Substitutions in a minibinder designed against an SSCRP protein

The target was an SSCRP protein from Clavicipitaceae, possibly a single domain of it.

Target sequence: MLAIRMLASVAALATATHALTIRNAHVADFRLYGEQGCFADNQGIWTVISEDFAPNECKGLNGYVPRSIRNQDTNPGCTLSFYTDEACSTAGKRDCAPGQCCDSAQGWKAWSMVC

Starting binder sequence: DLERFVGKRLRLDPEGNLYSNPNAGINDGEMYEVLVEERLSDTTLRIRIGDQVYRARYDPETARLYIEEQLPV

Structure prediction before any mutation:
């Protein structure tokens, strides 16, 4: 299996990719899974920076509907929440603690953050 | 099923790890924006990085992409 380092192959063209600068501290990471239990059907990692949200703003999941999410890391003093609809209704809201695997049989459709 | 990725703009780090959020363009330094153009098989995707197109294999255990071959544009 060849694992290709994308940065190395584009290093000669780094100016195009390097134009991107993070201005604020990282806030959280969470990983999306297509099945409950935070194991099967890994759909990637979601990285949150402070510019991504206003407090409790309802944010989408880029069309993903994960049935479990692992809160890999969330800064102290911040609360990461998930919702089972795109409108962030409180009926389907769940706070997800750092390190926790948070299941939804119907799938998560939105997130929010307050710090 | 890899069809869920088709049409999405995603990020990869240098190790091939897939990032699910669409704001890859504001990340510092070591990320590449990837457009997933089509599913080629049960385990492979046609992806575009800049002007270049690749066949890439997806590992659903780790969410890593491995570039197998550069393809014609």
């Amino acid at each position: 299996m060849l694992a290709i380092r994308m940065l190395a192959s584009v290093a000669a063209l780094a100016t195009a990719t390097h134009a991107l600068t993070i201005r604020n501290a990282h806030v959280a990471d969470f990983r999306l899974y297509g099945e409950q239990g935070c194991f099967a059907d890994n759909q990637g990692i979601w990285t949150v920076i402070s510019e991504d949200f206003a407090p409790n703003e309802c944010k989408g999941l880029n069309g993903y509907v994960p049935r479990s999410i692992r809160n890999q890391d969330t800064n102290p003093g911040c609360t990461l929440s998930f919702y089972t609809d795109e409108a962030c209704s409180t009926a389907g809201k769940r706070d997800c603690a750092p390190g926790q695997c948070c299941d939804s049989a119907q799938g998560w459709k939105a997130w929010s953050m307050v710090c | 099923d890899l069809e869920r990725f088709v049409g999405k703009r995603l990020r990869l780090d240098p190790e091939g790890n897939l990032y699910s959020n669409p704001n890859a363009g504001i990340n510092d330094g070591e990320m590449y924006e990837v457009l997933v153009e089509e599913r080629l098989s049960d385990t492979t995707l046609r992806i575009r990085i800049g002007d270049q197109v690749y066949r890439a294999r997806y590992d659903p255990e780790t969410a890593r992409l491995y570039i197998e071959e550069q393809l014609p544009v």

All structures were computational models, and the binding outcomes drawn from them were predictions rather than measurements.

The first variant was K8E+N21D. Binder K8 had hydrogen-bonded to the target's N62 backbone and packed against Y64, while N21 had rested on W46 and bonded to the T47 backbone. The change was predicted to hurt binding severely, and no reliable complex emerged. Both new carboxylates probably lacked the ability to donate hydrogen bonds, although their effects could not be separated.

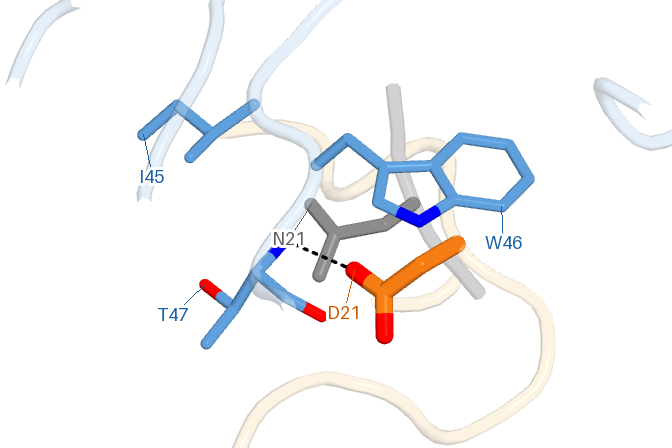
N21D beside target I45, W46 and T47, with the old side chain in gray, the new one in orange and target residues in blue. Here and below, any dashes link polar atoms that lie close in one sampled model; only those that persist from model to model count as bonds in the text.

In Y58E+A63F, both original residues had met target N42, Y58 by a hydrogen bond to its backbone and A63 by packing. The variant was expected to lose much of its affinity. It could not be placed with confidence. Phenylalanine may have crowded N42, or glutamate may have been repelled by nearby target D41.

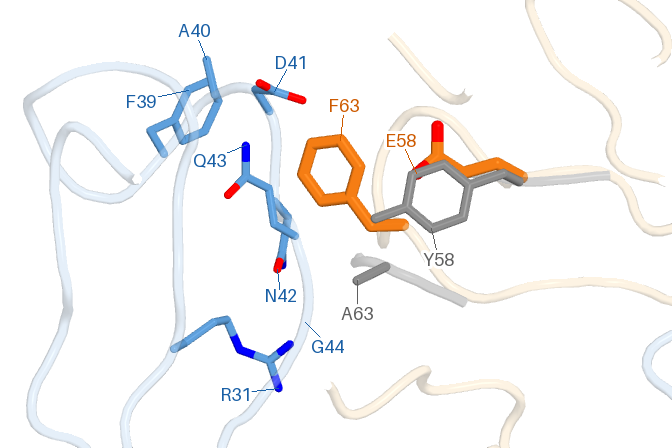
Y58E+A63F laid onto the earlier pose, near target R31 and F39 through G44.

R11H+L18F replaced an arginine with no steady target contact and a leucine whose backbone paired with target I45. The modeled interface was far less stable, with no dependable pose. A bulky ring at position 18 may have obstructed the strand pairing, though R11H could have contributed.

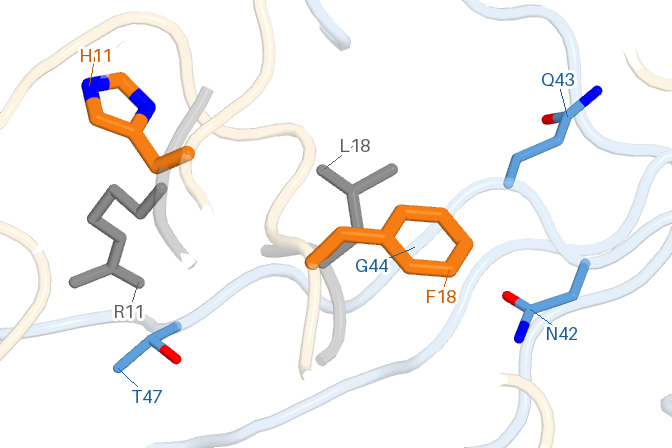
R11H+L18F near target N42, Q43, G44 and T47.

L10Q+E30L altered a strand leucine that grazed target N62 and Y64 and a loop glutamate with no lasting contact. The prediction was that binding fell sharply, and the models gave no convincing complex. Such faint contacts did not explain the loss; a polar residue at position 10 may have weakened the binder's fold.

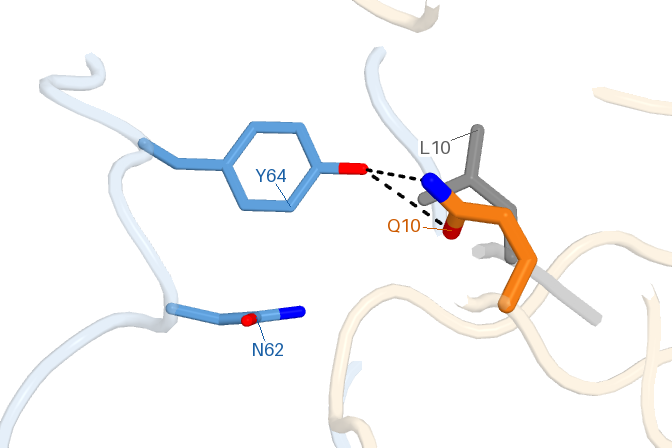
L10Q beside target N62 and Y64.

Y58F removed the hydroxyl from the tyrosine that bonded to the target's N42 backbone. The likely result was no change in predicted binding, and the starting sequence remained the working design. The pose shifted and F58 only brushed N42, suggesting that this hydrogen bond was dispensable when the ring stayed.

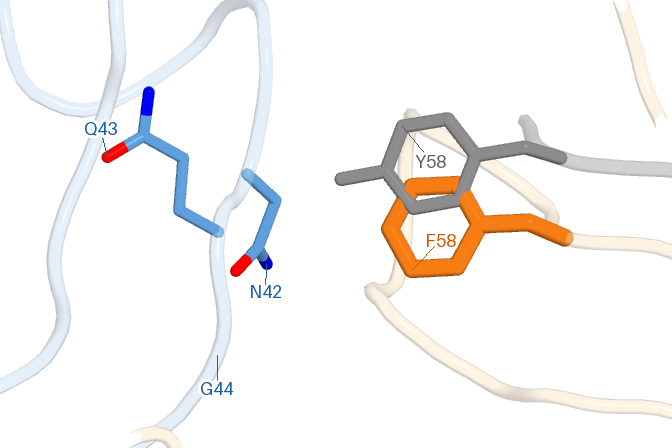
Y58F beside target N42, Q43 and G44.

Y19L+R57M replaced a tyrosine lying against target I45 and an arginine without a steady partner on the target. The change was computed to be very damaging to binding, and no trustworthy pose remained. Leucine may have covered I45 less well than a flat ring, but R57M was not tested alone.

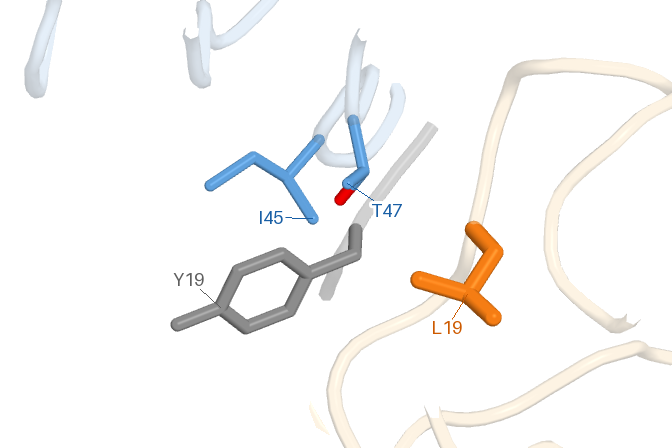
Y19L beside target I45 and T47.

P14A+I26V changed two loop residues, a proline that skimmed target R5 and an isoleucine packed against target I49. The variant was predicted to gain affinity and became the working design. In a shifted pose, A14 packed on R5 and formed a backbone hydrogen bond with it, while V26 only grazed target I22 and N24. Removing proline freed a backbone amide and may have loosened the loop, although either substitution could have supplied the gain.

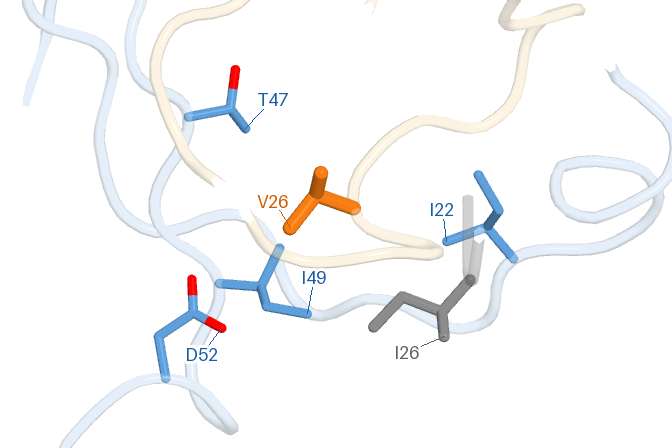
I26V with the old binder laid onto the new pose, near target I22, T47, I49 and D52.

S20N altered a serine that packed against target L32 and Y64 and made hydrogen bonds with Q43, I45 and N62. The modeled interface was much less stable, and no credible complex was found. Asparagine was probably too large for this closely enclosed site.

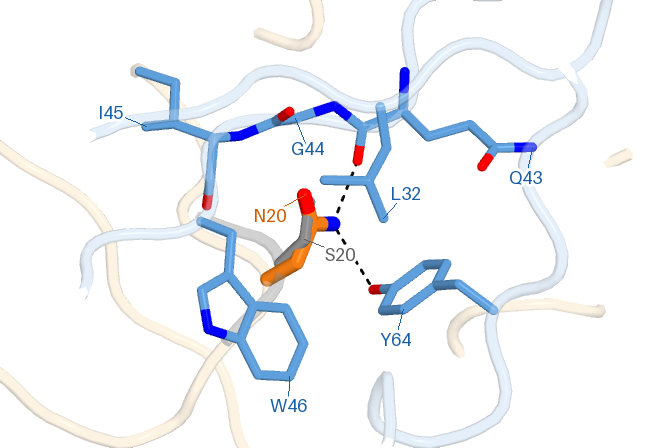
S20N among target L32, Q43 through W46, and Y64.

In G25Y+N27E, the glycine had lightly touched target I22, and the asparagine I22, N24 and T47. Predicted binding went up, and both substitutions were kept. Y25 packed against target I49, whereas E27 merely skirted N24 through H26. The pose shifted, bringing binder K8 onto Y64 and Y19 onto T47 and giving S20 another bond to I45, while packing on target G44, W46 and I4 was reduced. Covering the hydrophobic I49 with a ring was a plausible, though not isolated, source of the gain.

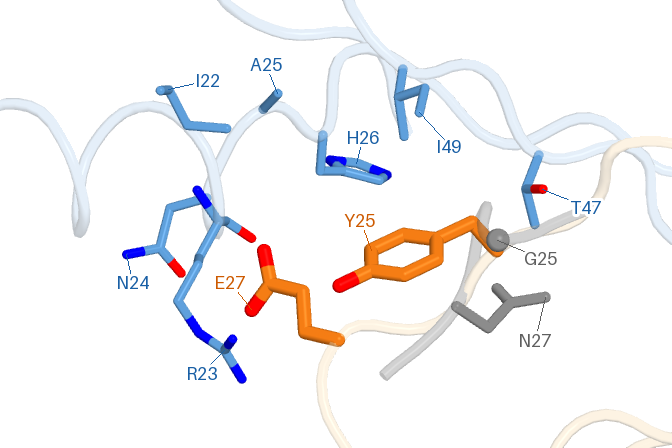
G25Y+N27E near target I22 through H26, T47 and I49.

L18V shortened the strand residue whose backbone paired with target I45. The outcome was likely better binding in the models, and valine was carried forward. The pairing persisted, binder R9 gained a backbone hydrogen bond to target N62, and S20 lost its packing on L32. A compact side chain that favors strands may have let the two chains settle together more easily.

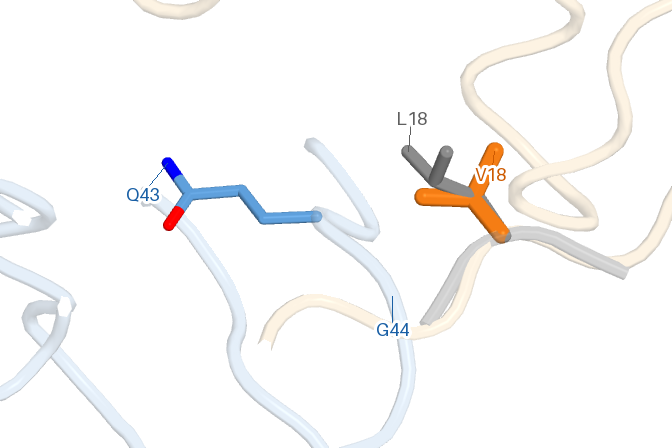
L18V beside target Q43 and G44.

L10I+V26I changed a leucine that grazed target Y64 and a valine that by then had no steady contact. The change was predicted to help binding and entered the working design. I10 barely reached N62 and Y64, and I26 had no stable partner, but in the shifted pose binder S20 regained L32 and Y32 packed on target L13. The benefit seemed indirect, perhaps arising from packing within the binder.

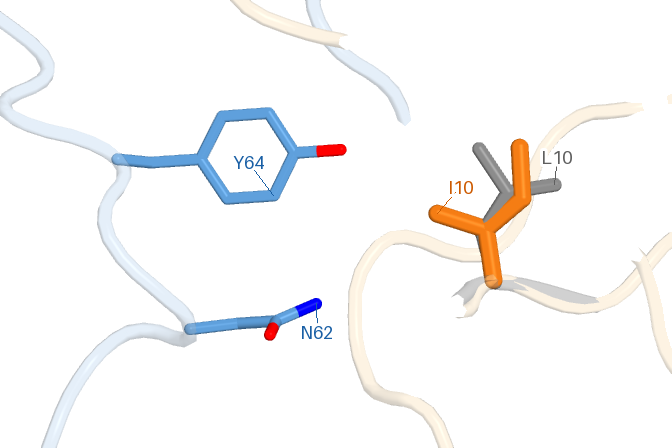
L10I with the old binder laid onto the new pose, beside target N62 and Y64.

In K8Q+N23D, the lysine had bonded to the target's N62 backbone and lain against G63 and Y64, and the asparagine had bonded to D52. The variant was expected to lose affinity and was set aside. Q8 kept the N62 bond and exchanged its packing for a hydrogen bond to Y64, while D23 sat close to the like-charged D52. As the pose moved, binder N21 gained a bond to T47, but R9 lost N62 and Y32 lost L13. Charge repulsion was a likely contributor.

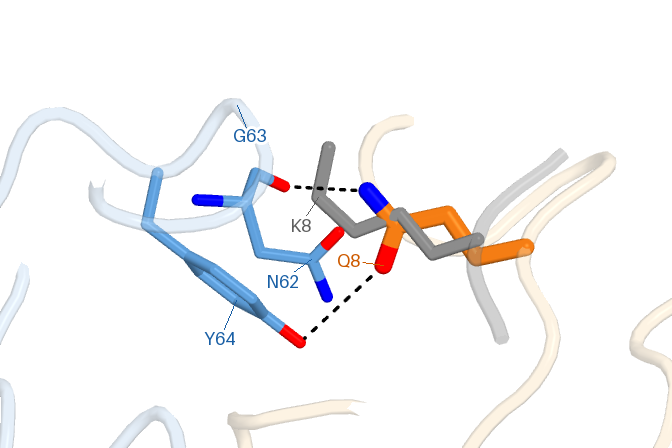
K8Q beside target N62, G63 and Y64.

E30N+Y66P replaced a glutamate that brushed target T17 and a strand tyrosine with no steady contact. The modeled interface was far less stable, and no pose could be trusted. Proline, which lacks an amide hydrogen, may have disrupted the binder's sheet, though E30N could not be excluded.

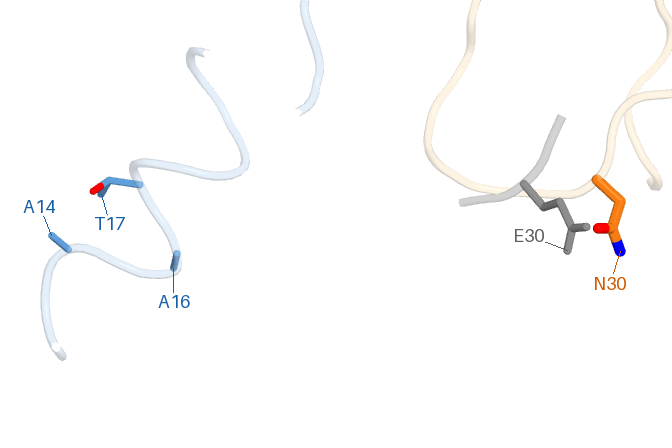
E30N near target A14, A16 and T17.

Y66H+I67F changed the same tyrosine and its neighbor, which packed against target L7. Predicted binding went down, so neither was retained. Neither new residue held a target contact, and binder R9 and Y32 lost N62 and L13, although Y25 gained target I22. Phenylalanine may have fitted L7 less well than isoleucine did.

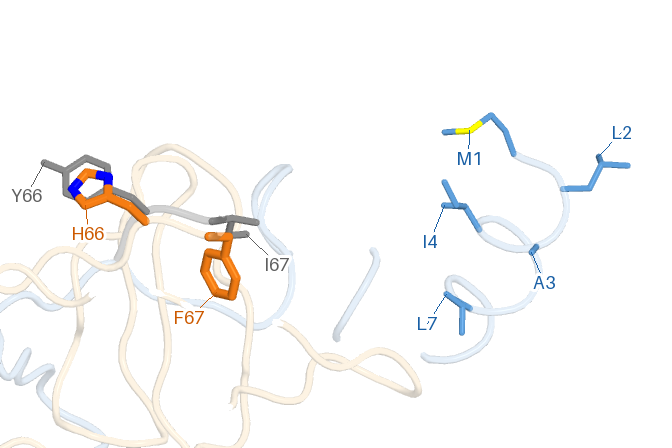
Y66H+I67F near target M1 through I4 and L7.

V18I added one carbon to a valine that now packed on target G44 and paired with I45. The likely result was much weaker predicted binding. I18 kept both contacts, but the pose shifted, and binder S20, Y25 and Y32 lost interactions with G44, T47 and L13, respectively. Because valine also outperformed leucine, this site appeared to have little spare room.

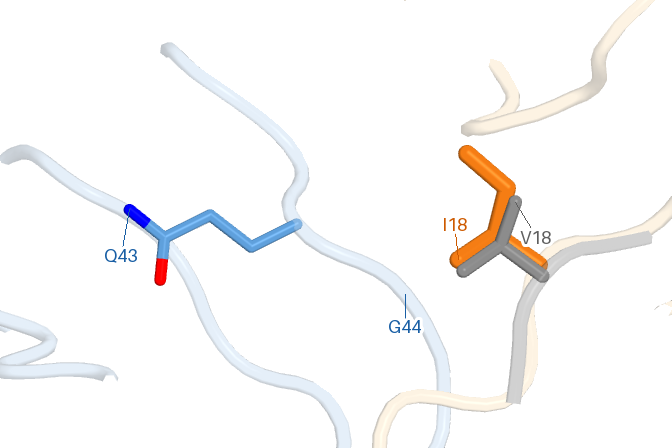
V18I beside target Q43 and G44.

F5Q+K8E replaced two residues that packed on target Y64, the lysine also contacting N62 and G63. The change was predicted to hurt binding greatly. Q5 barely reached Y64, and E8 held no contact. In the altered pose, binder R4 abandoned its D41 salt bridge and Q43 for the N62 backbone, and R9 lost its bond to N62. New contacts from binder Y25 to I22 and E27 to A25 apparently could not offset the uncovering of Y64.

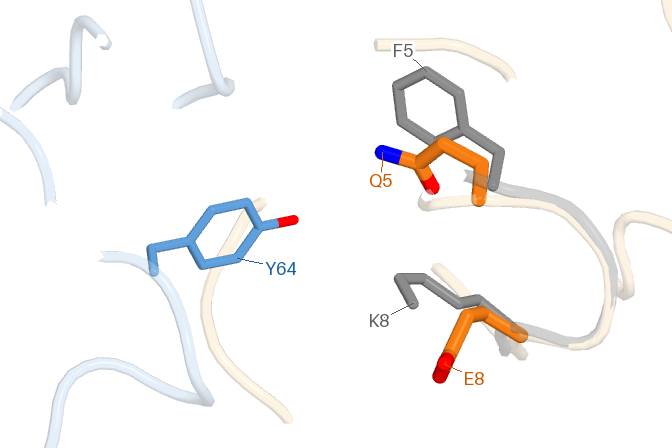
F5Q+K8E with the old binder laid onto the new pose, beside target Y64.

The best design carried L10I+P14A+L18V+G25Y+N27E, with position 26 restored to isoleucine. Its interface was modeled with confidence, and its predicted binding was far better than at the start.

Final binder sequence: DLERFVGKRIRLDAEGNVYSNPNAYIEDGEMYEVLVEERLSDTTLRIRIGDQVYRARYDPETARLYIEEQLPV

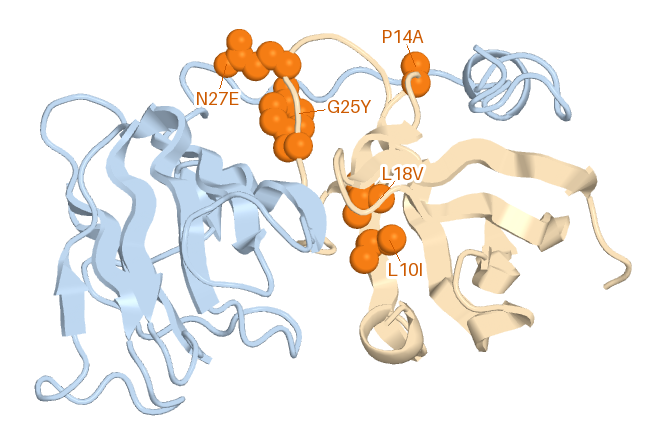
The whole final complex, with the target in pale blue, the binder in pale orange and side chains that differ from the start as orange spheres.

Overall, the predictions favored a binder that paired its backbone with target I45 through positions 18 and 20, using a compact valine at the first and a small serine at the second. Larger residues fared badly at both. Around this center, the favored design placed aromatic rings on hydrophobic target residues: Y19 on I45, Y25 on I49, F5 on Y64 and Y32 on V10 and L13. Binder I67 covered target L7, R4 formed a salt bridge with D41, and K8, N21 and N23 supplied hydrogen bonds to N62, T47 and D52. Beside target N42, a ring at position 58 sufficed without its hydroxyl, and position 63 remained a small alanine. On the weaker evidence of paired substitutions, the predictions argued against acidic residues at binder positions 8, 21, 23 and 58, added bulk at 63 and 67, a polar residue at 5 or 10, and proline in the strand at 66.